User: What is the target, and where does the binder sit?

Reply: It is a chemoreceptor zinc-binding domain-containing protein from Thermus. The minibinder lays its second and third helices across a helical, leucine-rich patch bordered by charged residues. All structures and binding effects here are computed, not measured, and may be mistaken.

User: The target sequence is: MLEAIVLAHLRYLENVERFMEGGPEPALTPPTECSLGRWLAGEGRGAYGHLPAFQEVVSLHERFHSLTAEAVSLKQEGKEAEARERMNEAYRLFGRIEHLLLRLDEERL

The starting binder is: SREEKIAEIARLLAEDPQPEHAELARRVDKRHAKGRDDGRDDMLDALIDFVIAVSRRSIARNA

Structure prediction before any mutation:
Amino acid sequence: MLEAIVLAHLRYLENVERFMEGGPEPALTPPTECSLGRWLAGEGRGAYGHLPAFQEVVSLHERFHSLTAEAVSLKQEGKEAEARERMNEAYRLFGRIEHLLLRLDEERL
Amino acid sequence: SREEKIAEIARLLAEDPQPEHAELARRVDKRHAKGRDDGRDDMLDALIDFVIAVSRRSIARNA
Repeated sequence: MLEAIVLAHLRYLENVERFMEGGPEPALTPPTECSLGRWLAGEGRGAYGHLPAFQEVVSLHERFHSLTAEAVSLKQEGKEAEARERMNEAYRLFGRIEHLLLRLDEERL
Repeated sequence: SREEKIAEIARLLAEDPQPEHAELARRVDKRHAKGRDDGRDDMLDALIDFVIAVSRRSIARNA
């Protein structure tokens, strides 16, 4: 489950990064519709919703999607450096999300 | 070190070749080869830790 969620978001980041490098416009999945968002609203909430780390994942995930959407918009406006700053922060947030997901998974086991 | 952890991923995959872990490991290798030095490095280190952890859990469950 978590492996597929992480893979899906790595592919999402790859698509956004391709656009930053001059490629086609990416599909921007809303945070409620992506694989992590669905897991957070369903199975993940049932298993981990009582833990503070779970709420941190919810918050970081919303910001992650906001940052990538901002980066795409800034790139379309020709604001390359500002777009890169948003992407750098999005990468940092997803790194924290990966660690938090592991922590949640460890606490279930 | 990062390189030592990547070698550990390869060892764990040889023992337990789960397809999704192999796919994650390929992305680790690709990102490491790029040699980037921004927010992507933080994410790469977290991804490496993730792949090691899920691989070890898979091996433990099969023991």

Binder L24 touches target E3 and L7, and binder R57 forms salt bridges with target D105 and E106. Is binding increased, decreased or unchanged by L to T at position 24 plus R to N at position 57?

Reply: Greatly decreased, in the prediction. The variant has no reliable placement on the target. Losing both nonpolar packing and charge pairing is a plausible cause.

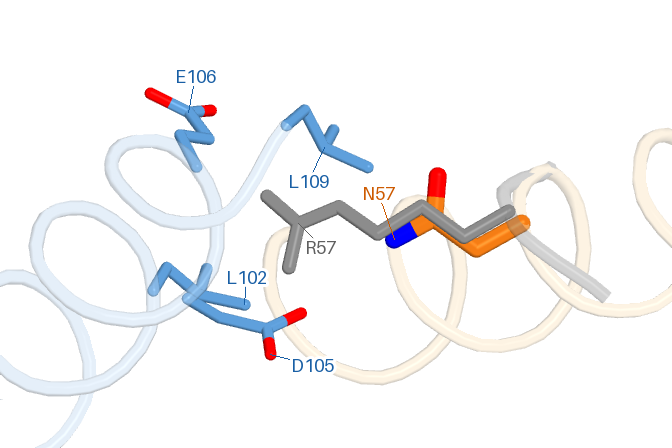
R to N at position 57 near target L102, D105, E106 and L109, with the old side chain gray, the new orange and target residues blue. The close-ups each come from a single predicted structure, whose polar contacts are dashed; a bond that most other predictions lack is treated as absent in the text.

User: Binder E20 touches target E3 and L7; binder R27 touches target L7 and L10 and pairs with E14. Is E to L at position 20 with R to F at position 27 enhancing, neutral or detrimental?

Reply: Detrimental to predicted affinity. Binder L20 keeps the same neighbors, and F27 meets target L10 and E14 without a salt bridge. Binder H21 and L24 lose target E3, which may contribute.

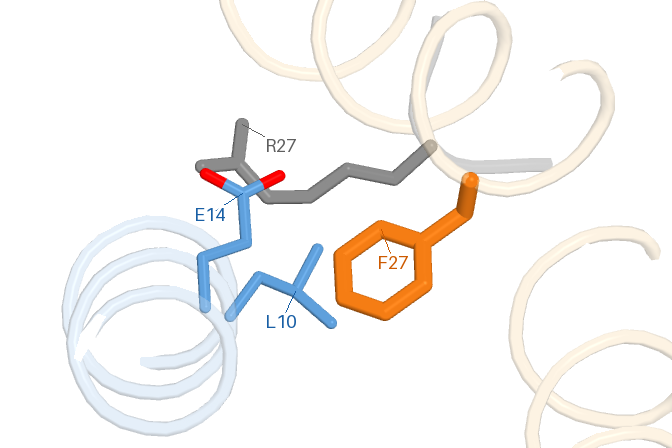
R to F at position 27 by target L10 and E14, with the old binder laid onto the new pose.

User: Binder M43 nestles among target L10, L13, Y91, F94 and G95. Tell me if M to R at position 43 compromises binding.

Reply: Yes, predicted binding is compromised. Of those target contacts, arginine keeps only Y91, probably because its charge suits this nonpolar hollow poorly.

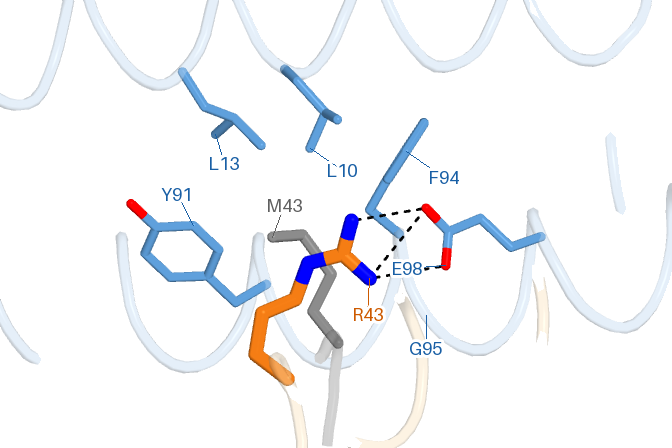
M to R at position 43 among target L10, L13, Y91, F94 and G95.

User: Binder D38, in helix 3, rests against target N88. In which direction does D to P at position 38 push binding?

Reply: Upward, as modelled, so this variant replaces the start as the current lead. Proline makes no lasting target contact. Binder R31 replaces R40 in pairing with target E17, and binder D42 loses target R92. These contacts don't clearly explain the gain; proline may steady the beginning of the helix.

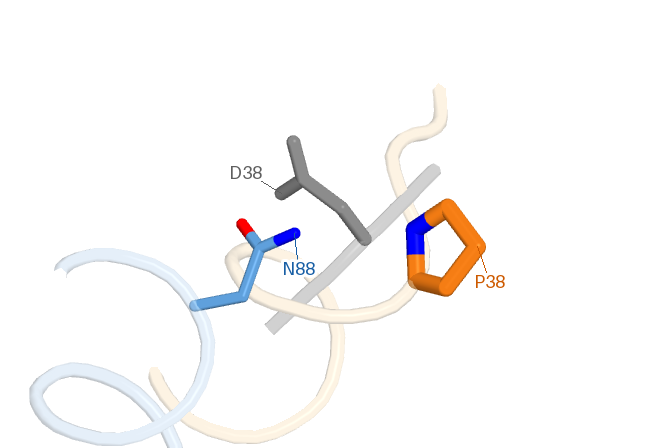
D to P at position 38 near target N88.

User: Binder E23 touches target L7 and pairs with R11, while binder A53 touches target L102. How does E to D at position 23 with A to L at position 53 change binding?

Reply: It erodes predicted binding relative to the current lead. Both positions keep their partners, so the cause is unclear, though binder D49 loses its hydrogen bond to target H99.

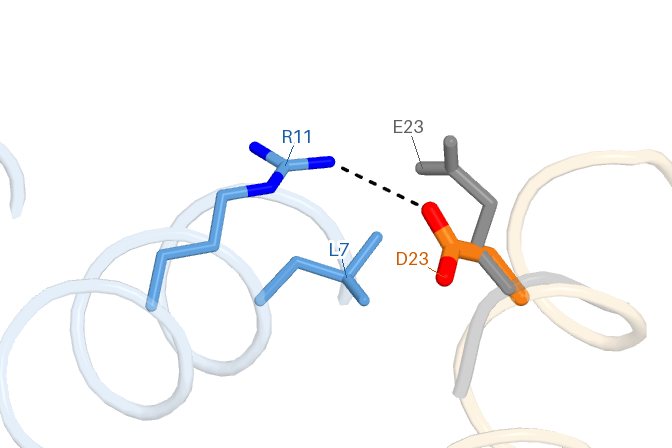
E to D at position 23 beside target L7 and R11.

User: Binder R27 lies along target L7 and L10, between like-charged R11 and its partner E14. Does R to F at position 27 alone leave binding increased, decreased or unchanged?

Reply: Predicted binding is about unchanged, and the current lead stays. The ring touches all four target residues, while binder K30 takes up the E14 salt bridge, perhaps compensating.

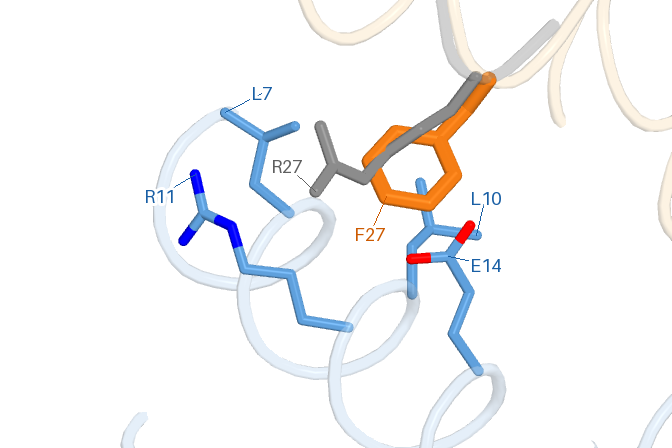
R to F at position 27 against target L7, L10, R11 and E14.

User: Binder M43 touches target L13, Y91 and F94; binder D49 hydrogen-bonds to target H99; binder F50 contacts target L2, E3, V6 and L102. Classify M to N at position 43, D to S at position 49 and F to Q at position 50 together: enhancing, neutral or detrimental?

Reply: Severely detrimental, by prediction, and no trustworthy bound arrangement emerges. Turning two large nonpolar side chains into amides probably strips away the hydrophobic center of the interface.

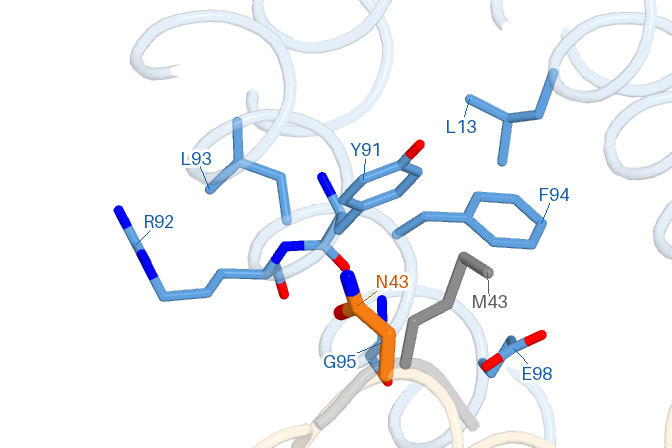
M to N at position 43 near target L13, Y91 and F94, with the variant laid onto the earlier pose.

User: Binder E23 pairs with target R11, and binder D49 bonds to target H99. Does E to V at position 23 with D to F at position 49 compromise binding?

Reply: Yes, it is expected to. Valine touches target L7, and phenylalanine lies against target H99 and L102. That packing apparently cannot repay the lost salt bridge and hydrogen bond.

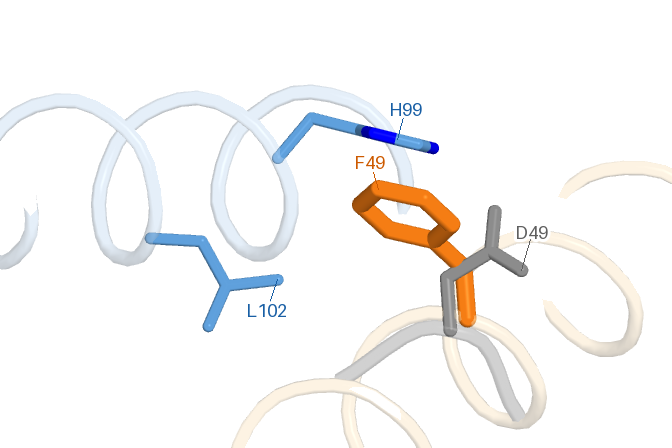
D to F at position 49 beside target H99 and L102.

User: Binder H21 hydrogen-bonds to target E3, and binder A46 fits against target G95, E98 and H99. Which way does H to E at position 21 with A to L at position 46 push binding?

Reply: Sharply downward, in the prediction. Glutamate puts a negative charge beside target E3, and leucine retains only target G95. Repulsion and crowding may both contribute.

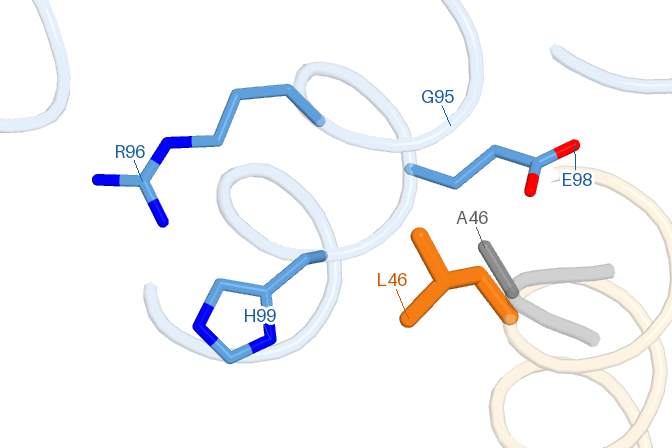
A to L at position 46 by target G95, E98 and H99.

User: Next to that snug A46, binder L47 touches target L10 and E98, with a backbone hydrogen bond to the latter. Explain briefly how A to N at position 46 with L to K at position 47 changes binding.

Reply: It badly erodes computed binding. Lysine gains a salt bridge with target E98, but asparagine keeps only target G95, and the binder loses its F94 contact and H99 hydrogen bond on the target. A close nonpolar fit seems to outweigh an added charge pair.

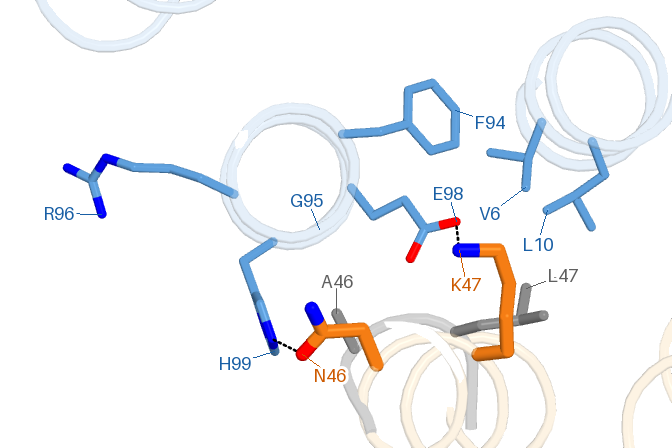
L to K at position 47 and A to N at position 46 near target L10, G95, E98 and H99.

User: Binder R27 still pairs with target E14. Is binding increased, decreased or unchanged by R to K at position 27?

Reply: Essentially unchanged, as modelled, so the mutation isn't kept. Lysine reproduces the salt bridge and the contacts with target L7 and L10, as befits another long, positive side chain.

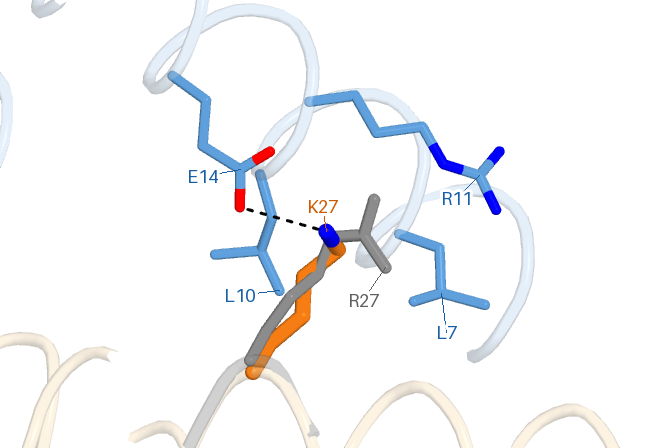
R to K at position 27 beside target L7, L10, R11 and E14.

User: Binder M43 sits by target L13, Y91 and F94, while binder F50 and A53 share target L102. Are M to S at position 43, F to M at position 50 and A to I at position 53 jointly enhancing, neutral or detrimental?

Reply: Strongly detrimental to predicted affinity. Serine reaches only target Y91, methionine keeps the target leucines but misses E3, and isoleucine stays on target L102. The smaller side chains at 43 and 50 probably leave the surface underfilled.

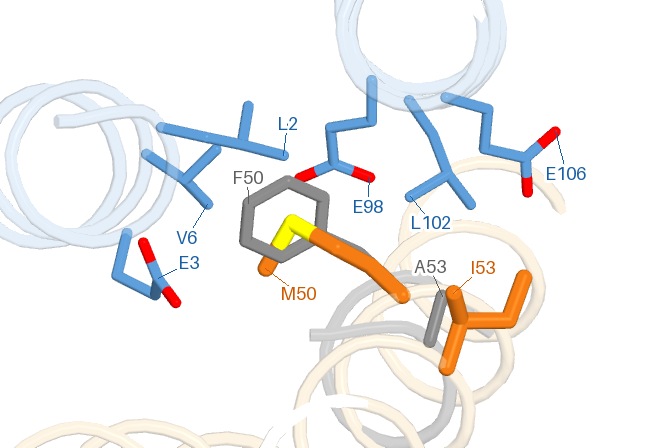
F to M at position 50 and A to I at position 53 near target L2, E3, V6 and L102.

User: Binder K5, in helix 1, and G35, in a loop, have no steady target partners. Tell me if K to R at position 5 with G to P at position 35 compromises binding.

Reply: It doesn't; it strengthens predicted binding, and this becomes the current lead. Neither new residue engages the target, though binder D42 regains its salt bridge with target R92. Proline may stiffen the loop, but neither mutation is tested alone.

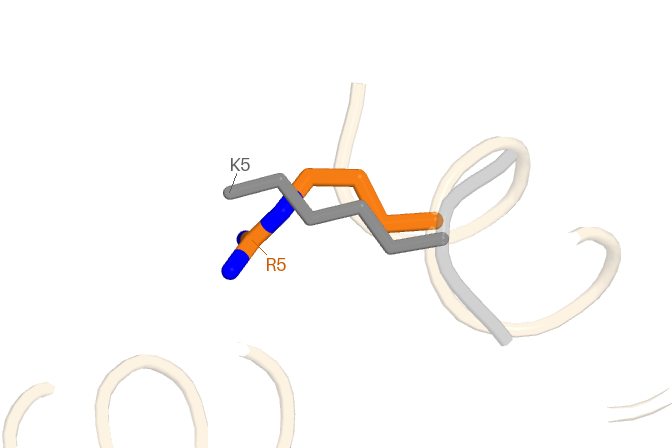
K to R at position 5, with no target residue near enough to draw.

User: Binder E20 touches target L7 and like-charged E3, binder V54 also touches that E3, and binder A63 has no stable contact. Where do E to A at position 20, V to R at position 54 and A to Q at position 63 push binding?

Reply: Upward, by prediction, and all three enter the current lead. Arginine lies against target L2 and L102 and forms salt bridges with E3 and D105. Alanine touches target E3 without repelling it, and glutamine remains free. A better charge match with this acidic edge is the likely reason.

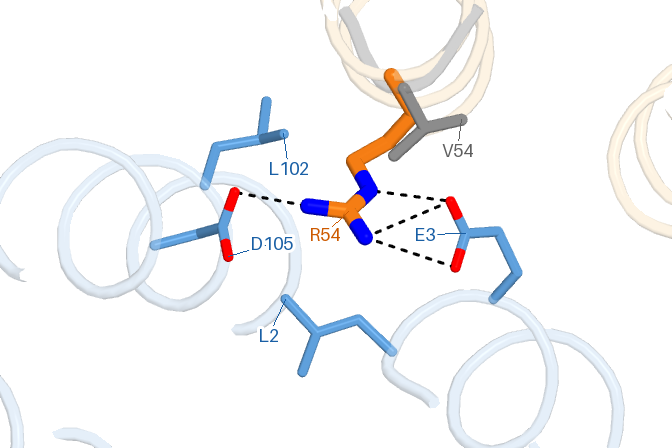
V to R at position 54 among target L2, E3, L102 and D105.

User: Binder R31 pairs with target E17, and binder D42 with target R92. How does R to Y at position 31 with D to A at position 42 change binding?

Reply: It boosts modelled binding, and both mutations carry forward. Tyrosine rests on target L10 and hydrogen-bonds to E14, which also pairs with binder K30. Alanine only grazes target R92. The new contacts may offset the lost salt bridges, though either mutation could be responsible.

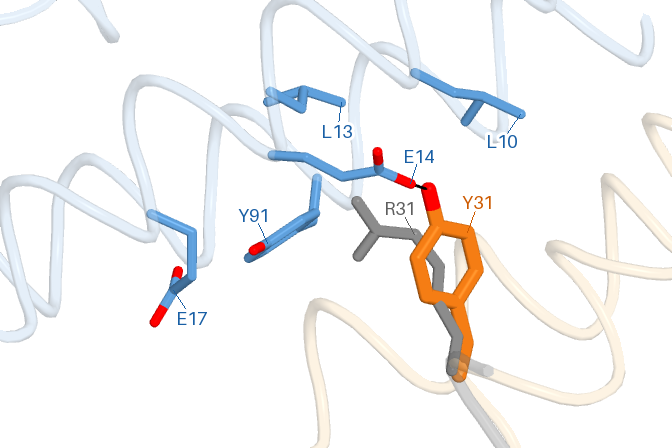
R to Y at position 31 near target L10, E14 and E17.

User: Binder R57 pairs with target D105, while binder R61 has no lasting partner. Is binding increased, decreased or unchanged by R to Q at position 57 plus R to N at position 61?

Reply: Roughly unchanged, as computed, so the current lead holds. Glutamine hydrogen-bonds to target D105, apparently an adequate substitute, and asparagine stays off the target.

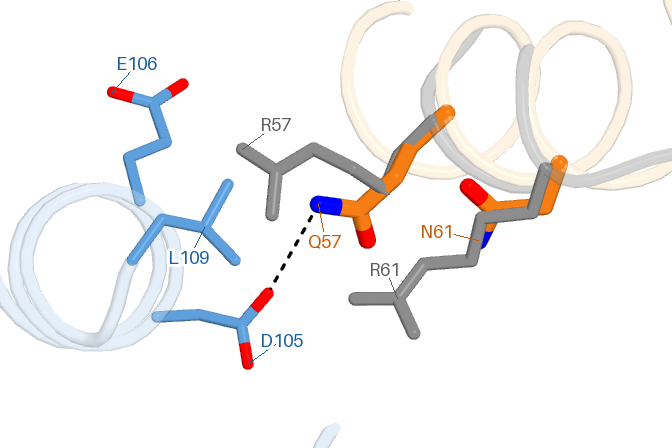
R to Q at position 57 and R to N at position 61 near target D105, E106 and L109.

User: Binder R27 and Y31 both engage target L10 and E14. Is R to Q at position 27 with Y to L at position 31 enhancing, neutral or detrimental?

Reply: Neutral for predicted affinity, and not adopted. Glutamine keeps target L7 and L10, while leucine merely brushes L10. Binder L24 and M43 gain target V6 and L13 respectively, possibly balancing the losses.

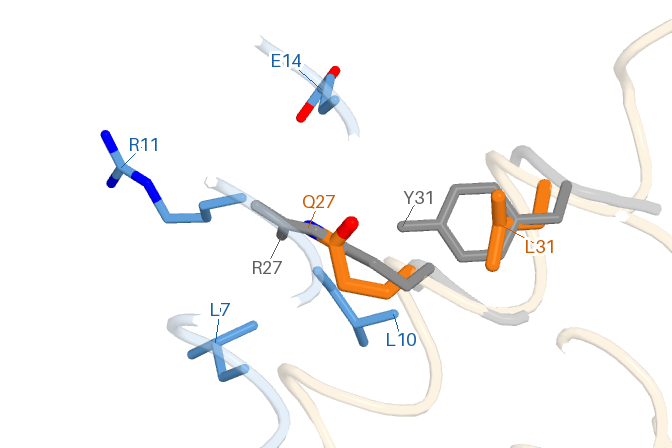
R to Q at position 27 and Y to L at position 31 by target L7, L10, R11 and E14.

User: Starting from those same R27 and Y31 contacts, does R to Y at position 27 with Y to L at position 31 compromise binding?

Reply: No, predicted binding is intact, though no better. Leucine leaves the target, but the new tyrosine spans target L7, L10 and R11 and hydrogen-bonds to E14, perhaps taking over the old tyrosine's role.

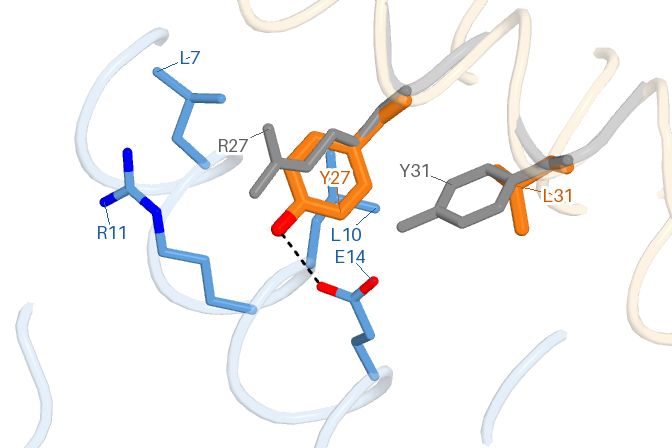
R to Y at position 27 and Y to L at position 31 by target L7, L10, R11 and E14.

User: Which design is best overall?

Reply: The current lead, carrying R5, A20, Y31, P35, P38, A42, R54 and Q63, is predicted to bind far better than the start. Its sequence is: SREERIAEIARLLAEDPQPAHAELARRVDKYHAKPRDPGRDAMLDALIDFVIARSRRSIARNQ

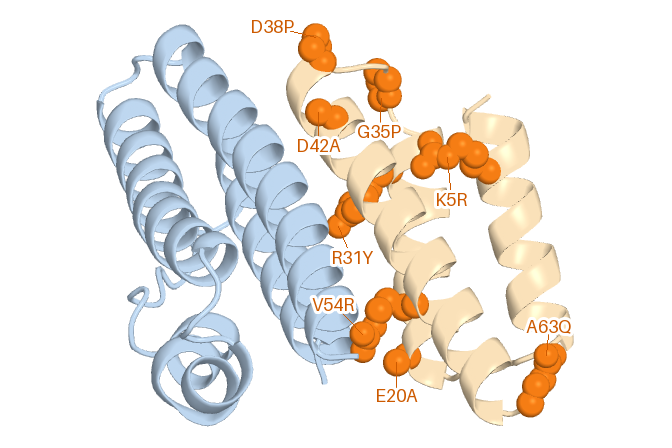
The final complex, with the target pale blue, the binder pale orange and side chains that differ from the start as orange spheres.

User: What does this target want from a binder?

Reply: The predictions favor a nonpolar face on binder helix 3: M43 against target Y91 and F94, a small A46 over target G95, L47 on target L10, and F50 among target L2, V6 and L102. Only position 43 is tested alone, so the rest is inferred from combined mutations.

Around that face, they favor matched polar partners: binder H21 and R54 for target E3, binder E23 for target R11, and binder D49 for target H99. Binder positions 27, 31 and 57 tolerate alternatives, and prolines at 35 and 38 may help through backbone shape. The predictions disfavor polar or undersized replacements for the large hydrophobic residues, bulk at position 46, and negative charge facing target E3.